# Reading a nanobody interface with a DUF86 protein

The target is a bacterial DUF86 domain-containing protein, or possibly one domain of it.

Target sequence: MSRHARARLNDITLACDAISRYVDRADSNDEIVFDAIRLRLLEIGEAVKDLGPEMFSTEPGVPWREIARMRDHLAHRYFDTAHAVVNATARDDIPLLAAATERLLAGIDEN

Starting nanobody, numbered sequentially along its chain: QVQLVESGGGLVQAGGSLRLSCTASGRTDRIKYYAWFRQAPGKEREFLATVNWIGGNTYYMDSVKGRFTISRDKGKNTVYLQMDSLKPEDTAVYYCTASPWPATDYRYWGQGTQVTVSS

In silico complex, binder last:
Amino acid sequence: MSRHARARLNDITLACDAISRYVDRADSNDEIVFDAIRLRLLEIGEAVKDLGPEMFSTEPGVPWREIARMRDHLAHRYFDTAHAVVNATARDDIPLLAAATERLLAGIDEN
Amino acid sequence: QVQLVESGGGLVQAGGSLRLSCTASGRTDRIKYYAWFRQAPGKEREFLATVNWIGGNTYYMDSVKGRFTISRDKGKNTVYLQMDSLKPEDTAVYYCTASPWPATDYRYWGQGTQVTVSS
């Protein structure tokens, strides 16, 4: 259903925007900032998992399967979610994910 | 179907240096990150450093920043870990890993190379 899909894609967009603000405004070594980014990453993984793989077929360059599985790793805290990994994700990947999500949203609006 | 082969481990005295290599082969077109982990006896696997294969950005854990340097050679499909000022607590099996996404399961692992630092 496109209403459900739009809502989840908007959730992803909002989380990406929040992560970008957190990284720009605070020292990336701040534990509060890292916890906030980790929460937003968890929300992204949850939304991607909820939508399923067919929603993302027009954006094969993004590793949606790995993003969906990210929630489980972050939620359990038994895996080393090092500050370096959080930094790499937030700085290198989140902008690309945001752009892909905007393209998916645009595709829903055209239909 | 990515294969990773580590080399360069060995025995070294405290304060010494080693350079680890990890050569990738197979279907590497979707791999965006390479990383080094280590596992000391009786301890959990520890992330050390990662490099973004495309852009070259590097990220390090505080415990090794300034002593370890990750780098890449795209022409050889090889990632390096230069380890300087080695300490006995750096003794571990070092693993190379590859992933399309850094905060997820590391699907592709090498078999590991032993580094032993004597005091």
């Amino acid at each position: 259903m496109s209403r459900h899909a739009r809502a989840r894609l908007n959730d992803i967009t909002l989380a990406c925007d929040a992560i970008s603000r957190y990284v720009d405004r605070a020292d990336s070594n701040d534990e509060i900032v890292f916890d906030a980014i980790r929460l937003r990453l968890l929300e992204i993984g949850e939304a991607v998992k909820d939508l399923g793989p067919e929603m993302f077929s027009t954006e094969p360059g993004v590793p949606w399967r790995e993003i969906a599985r990210m929630r489980d790793h972050l939620a359990h805290r038994y895996f080393d979610t090092a500050h370096a990994v959080v930094n790499a994700t937030a700085r290198d990947d989140i902008p690309l994910l945001a752009a892909a999500t905007e393209r998916l949203l645009a595709g829903i609006d055209e239909n | 179907q990515v294969q990773l082969v580590e080399s360069g481990g060995g025995l070294v005295q405290a304060g010494g240096s080693l350079r680890l290599s990890c050569t990738a082969s197979g279907r590497t077109d979707r791999i965006k990150y390479y990383a080094w982990f280590r596992q000391a006896p009786g301890k959990e696997r520890e992330f050390l450093a990662t490099v973004n294969w495309i852009g070259g950005n590097t990220y390090y854990m505080d415990s090794v920043k300034g002593r370890f340097t990750i780098s890449r050679d795209k022409g050889k499909n090889t990632v390096y870990l230069q380890m300087d000022s080695l300490k006995p607590e750096d003794t571990a099996v070092y693993y190379c890993t590859a992933s399309p996404w850094p905060a997820t399961d590391y699907r592709y692992w090498g078999q590991g190379t032993q580094v032993t630092v004597s005091s």

The target's site is mostly helical, mixing nonpolar residues such as M70, V85 and A88 with charged ones such as E66, D92 and D93. All structures here are computed, so every binding effect is a prediction rather than a measurement. Each mutant is built on the current lead, initially the starting nanobody, and compared with it.

## Y59I and P100Y

Problem: What follows from Y59I in CDR2 with P100Y in CDR3?

Solution: Predicted affinity falls sharply. Binder Y59 normally lies against target A84, N87 and A88 and hydrogen-bonds to D92, while binder P100 touches target E66. The mutant has no reliable pose, and either replacement could be responsible.

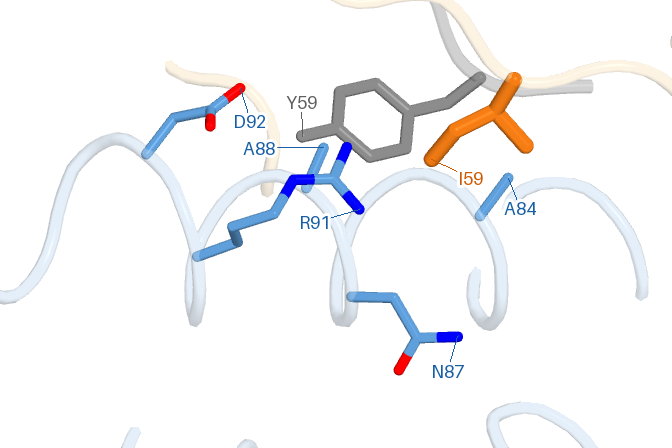
Y59I beside target A84, N87, A88 and D92, with the old side chain gray, the new orange and target residues blue. Throughout, dashed lines are the polar contacts of just the one model drawn; some don't hold up in repeat predictions, and the text doesn't count them.

## Y33N

Problem: How does Y33N in CDR1 fare?

Solution: It is a far poorer predicted binder, with no dependable placement. Binder Y33 rests on target A88 and D93, hydrogen-bonding to the A88 backbone and to D93. Asparagine probably lacks the necessary reach and surface.

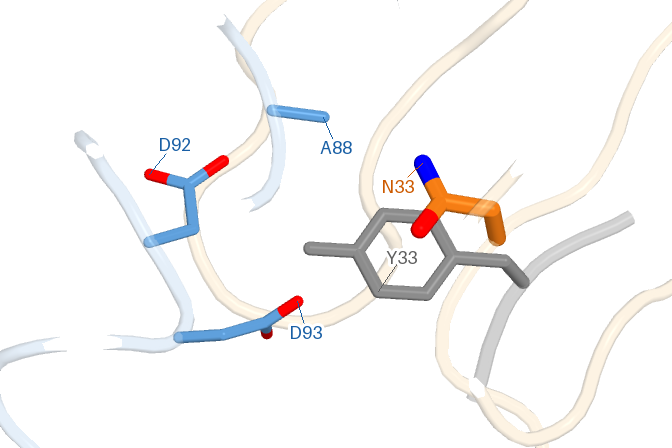
Y33N near target A88, D92 and D93.

## W101F

Problem: What does W101F do in CDR3?

Solution: It is predicted to stabilize the complex and becomes the current lead. Phenylalanine keeps tryptophan's contacts with target P63, I67 and D93 and adds E66, M70 and T89, although binder D105 stops packing against target H73. The smaller ring seems to fit this partly nonpolar patch better.

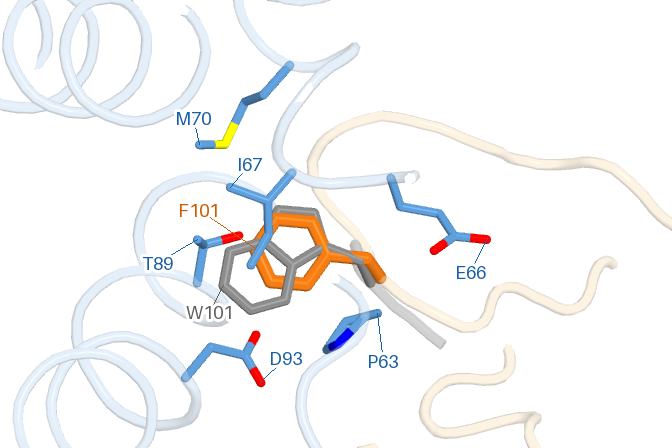
W101F among target P63, E66, I67, M70, T89 and D93.

## Y59F

Problem: How much does Y59F change things?

Solution: Predicted affinity drops steeply, and the pose becomes uncertain. Only the hydroxyl is removed, suggesting that the hydrogen bond to target D92 is central.

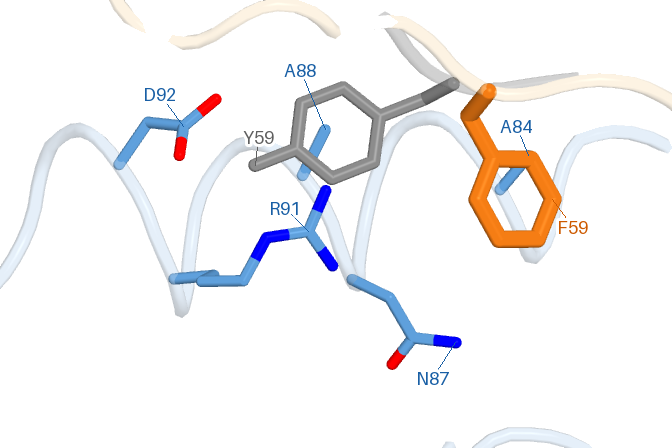
Y59F near target A84, N87, A88, R91 and D92.

## N57D and R107F

Problem: What comes of N57D in CDR2 with R107F in CDR3?

Solution: The pair is predicted to destabilize the complex severely, leaving no trustworthy pose. Binder N57 hydrogen-bonds to target D92, which aspartate might repel. Phenylalanine cannot keep binder R107's salt bridge to target E66. These possible costs cannot be separated.

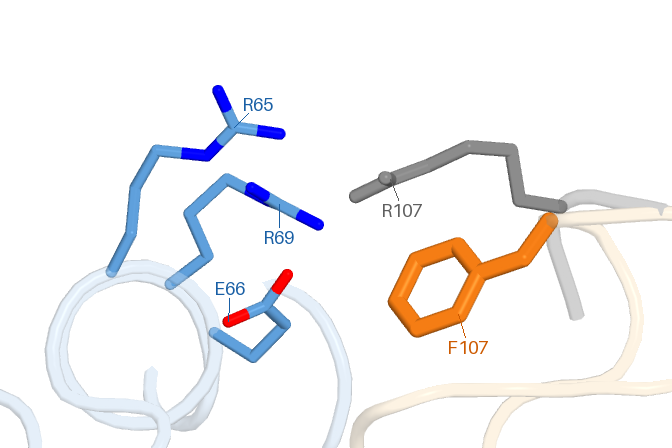
R107F, laid onto the earlier design's pose, near target R65, E66 and R69.

## P102V and T104F

Problem: How do P102V and T104F affect CDR3?

Solution: Predicted affinity holds about level, so neither is kept. Binder P102 only grazes the target, whereas valine meets target P63 and D93. Phenylalanine adds packing with target F79 and T89 but gives up threonine's hydrogen bond to the E66 backbone. Other contacts shift too, and gains may offset losses.

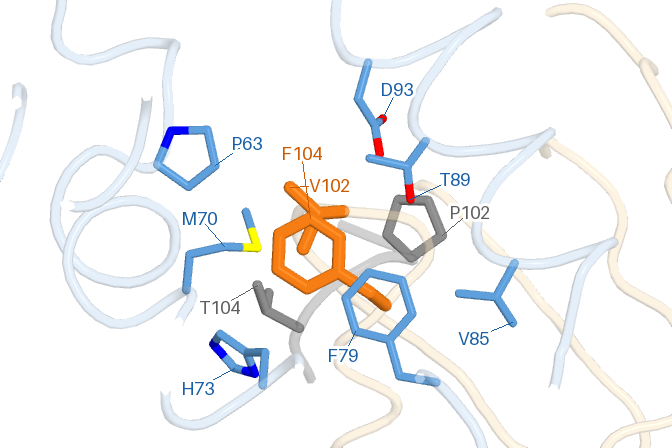
T104F and P102V near target P63, M70, H73, F79 and D93, with the old binder laid onto the new pose.

## Y59W and F101H

Problem: What happens when Y59W accompanies F101H?

Solution: This is a much poorer predicted binder, without a credible pose. Tryptophan lacks the hydroxyl that reaches target D92, and histidine is more polar than the phenylalanine beside target I67 and M70. Either could hurt.

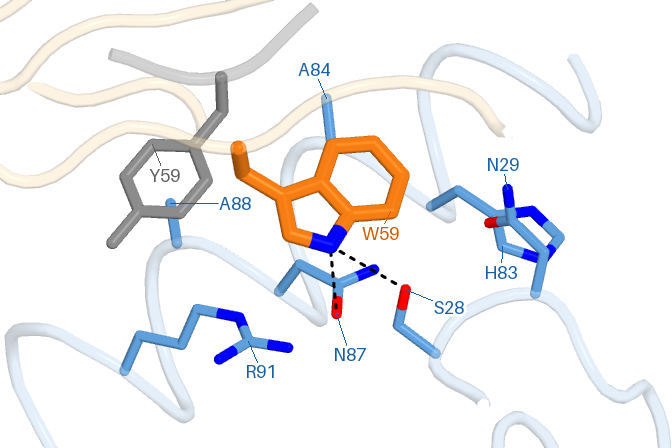
Y59W near target H83, A84, N87, A88 and R91.

## K32Y

Problem: What is the effect of K32Y in CDR1?

Solution: Predicted affinity plunges. Binder K32 forms a salt bridge with target D93, which neutral tyrosine cannot make. No convincing pose remains, suggesting that the charge helps anchor the nanobody.

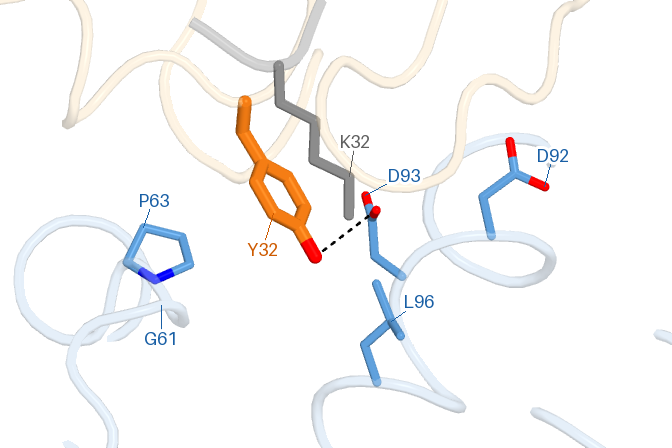
K32Y near target P63, D92, D93 and L96.

## Y33W and T104G

Problem: Where do Y33W and T104G leave the design?

Solution: Predicted affinity is essentially unchanged, and the current lead stays. Tryptophan preserves tyrosine's contacts with target A88 and D93 and adds D92. Glycine surrenders threonine's contacts with target E66, M70 and H73, while binder D105 gains a hydrogen bond to H73. These changes may cancel.

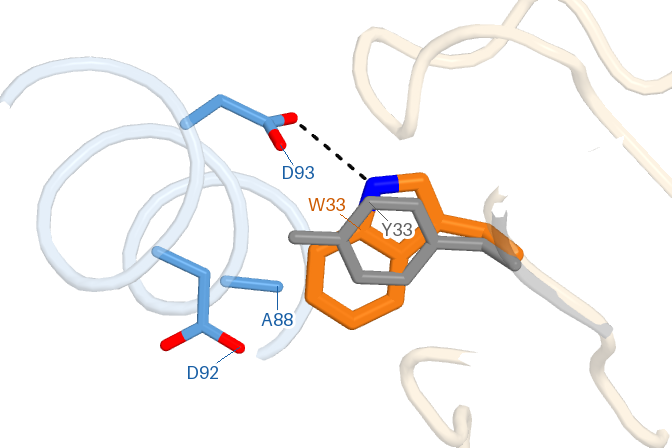
Y33W beside target A88, D92 and D93.

## P102G and R107K

Problem: How does CDR3 respond to P102G with R107K?

Solution: The mutant is predicted to destabilize the complex greatly. Lysine keeps the charge but loses arginine's salt bridge to target E66. Glycine, like proline, makes little contact and may loosen the loop. The bridge from binder K32 to target D93 also disappears, though neither replacement can be singled out.

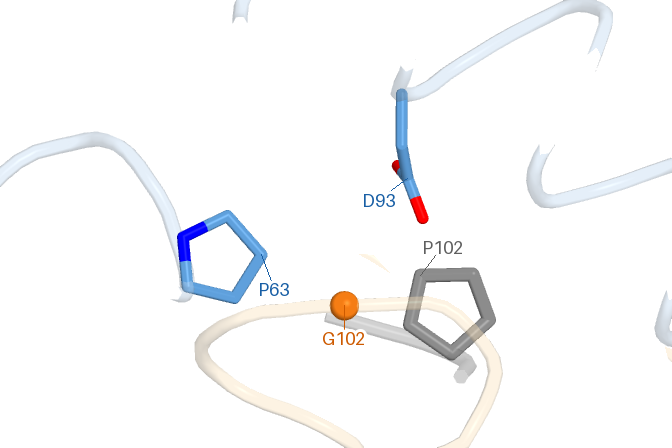
P102G near target P63 and D93, with the old binder laid onto the new pose.

## Y59L and Y106R

Problem: What results from Y59L with Y106R in CDR3?

Solution: Predicted affinity falls a long way, and the placement is unresolved. Leucine cannot hydrogen-bond to target D92, which may be explanation enough. Binder Y106 only brushes target V85, and arginine's own effect is unknown.

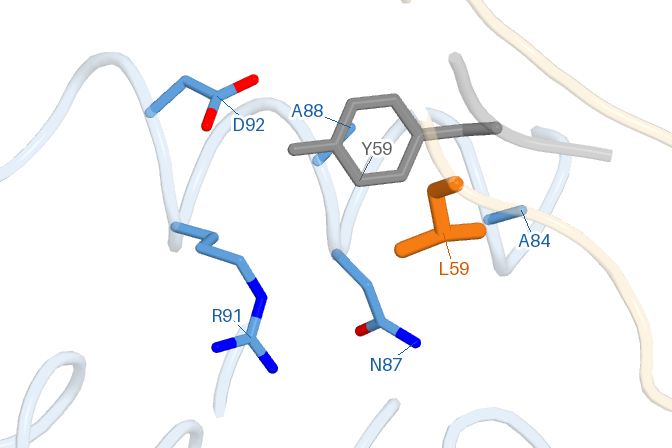
Y59L near target A84, N87, A88, R91 and D92.

## Y59K

Problem: How does Y59K perform alone?

Solution: It is a far poorer predicted binder and finds no reliable pose. Lysine could in principle pair with target D92, but it lacks tyrosine's flat ring against A84, N87 and A88. The position appears to need ring and hydroxyl together.

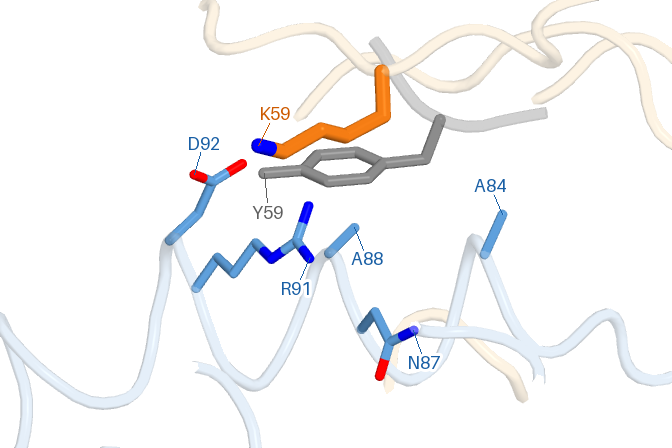
Y59K near target A84, N87, A88, R91 and D92.

## N52I and Y59H

Problem: What do N52I and Y59H do to CDR2?

Solution: Together they are predicted to destabilize the complex strongly, with no settled pose. Both original residues hydrogen-bond to target D92. Isoleucine cannot, and histidine may be too short, but their individual effects are unknown.

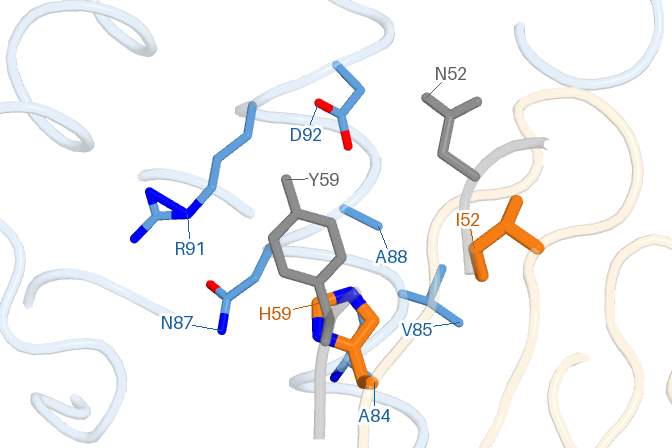
Y59H and N52I near target A84, N87, A88 and D92.

## Y33W and A103L

Problem: What happens when Y33W is paired with A103L in CDR3?

Solution: Predicted affinity rises, and both enter the current lead. Tryptophan again adds contact with target D92. Where alanine scarcely reaches the target, leucine nestles against M70, L74, V85 and T89. Filling this largely nonpolar patch plausibly helps, although leucine is never tested alone.

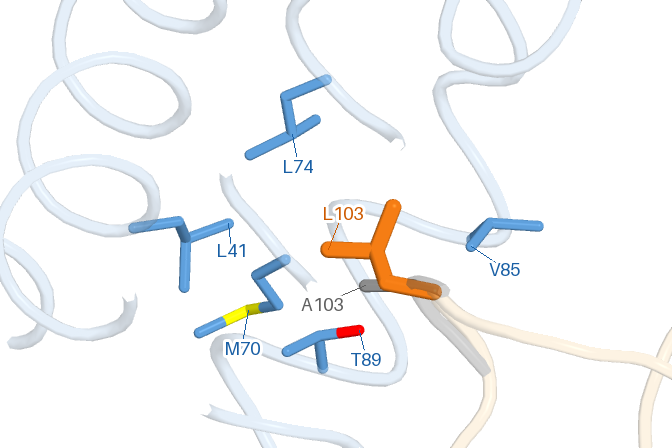
A103L among target L41, M70, L74, V85 and T89.

## L103Q and D105E

Problem: How do L103Q and D105E fare?

Solution: The mutant is a poorer predicted binder. Polar glutamine retains only target M70 from leucine's contacts. Glutamate loses aspartate's salt bridge to target R69 and hydrogen bond to H73, perhaps through its extra length. Both losses may contribute.

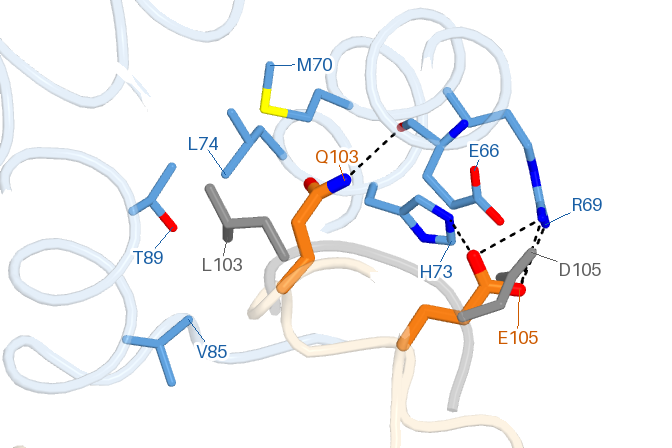
L103Q and D105E near target R69, M70, H73, L74, V85 and T89.

## P102M and T104G

Problem: What does P102M do alongside T104G?

Solution: The pair is predicted to stabilize the complex and is kept. Methionine extends proline's contact with target T89 to V85 and A88, and its backbone hydrogen-bonds to D93. Glycine gives up packing on target E66, while binder R30 and K32 gain hydrogen bonds to the target backbone. Better packing and a more adaptable loop may both help.

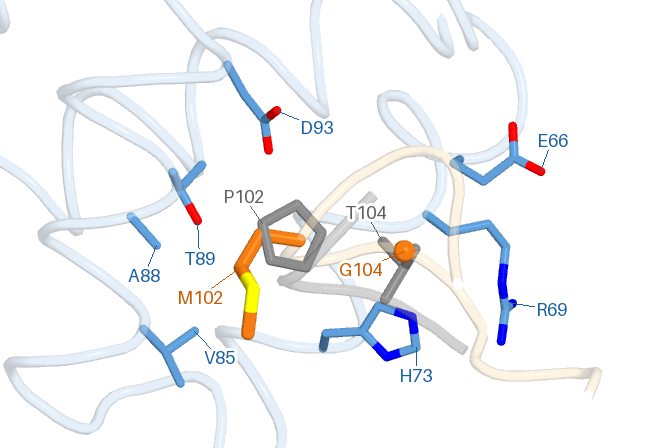
P102M and T104G near target E66, H73, V85, A88, T89 and D93.

## What this target wants

The best design carries Y33W, W101F, P102M, A103L and T104G. It is a far better predicted binder than the start, with a confidently modelled interface.

Final sequence: QVQLVESGGGLVQAGGSLRLSCTASGRTDRIKWYAWFRQAPGKEREFLATVNWIGGNTYYMDSVKGRFTISRDKGKNTVYLQMDSLKPEDTAVYYCTASPFMLGDYRYWGQGTQVTVSS

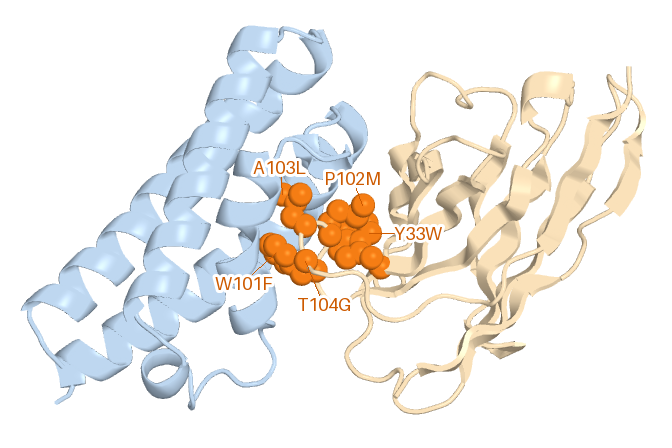
The final complex, with the target pale blue, the binder pale orange and side chains that differ from the start as orange spheres.

The predictions favor polar partners for target D92 and D93: binder Y59 with its hydroxyl, positively charged K32, and a large hydrogen-bonding aromatic at 33. They also favor nonpolar binder side chains, F101, M102 and L103, across the target surface around I67, M70, L74 and V85. Position 104 tolerates both small and bulky residues.

On evidence from paired replacements only, they favor keeping binder N52 and N57 for target D92, D105 for R69 and H73, and R107 for E66. They argue against replacing binder Y59, removing the charge at 32, shrinking residue 33 or, less certainly, making 101 or 103 polar.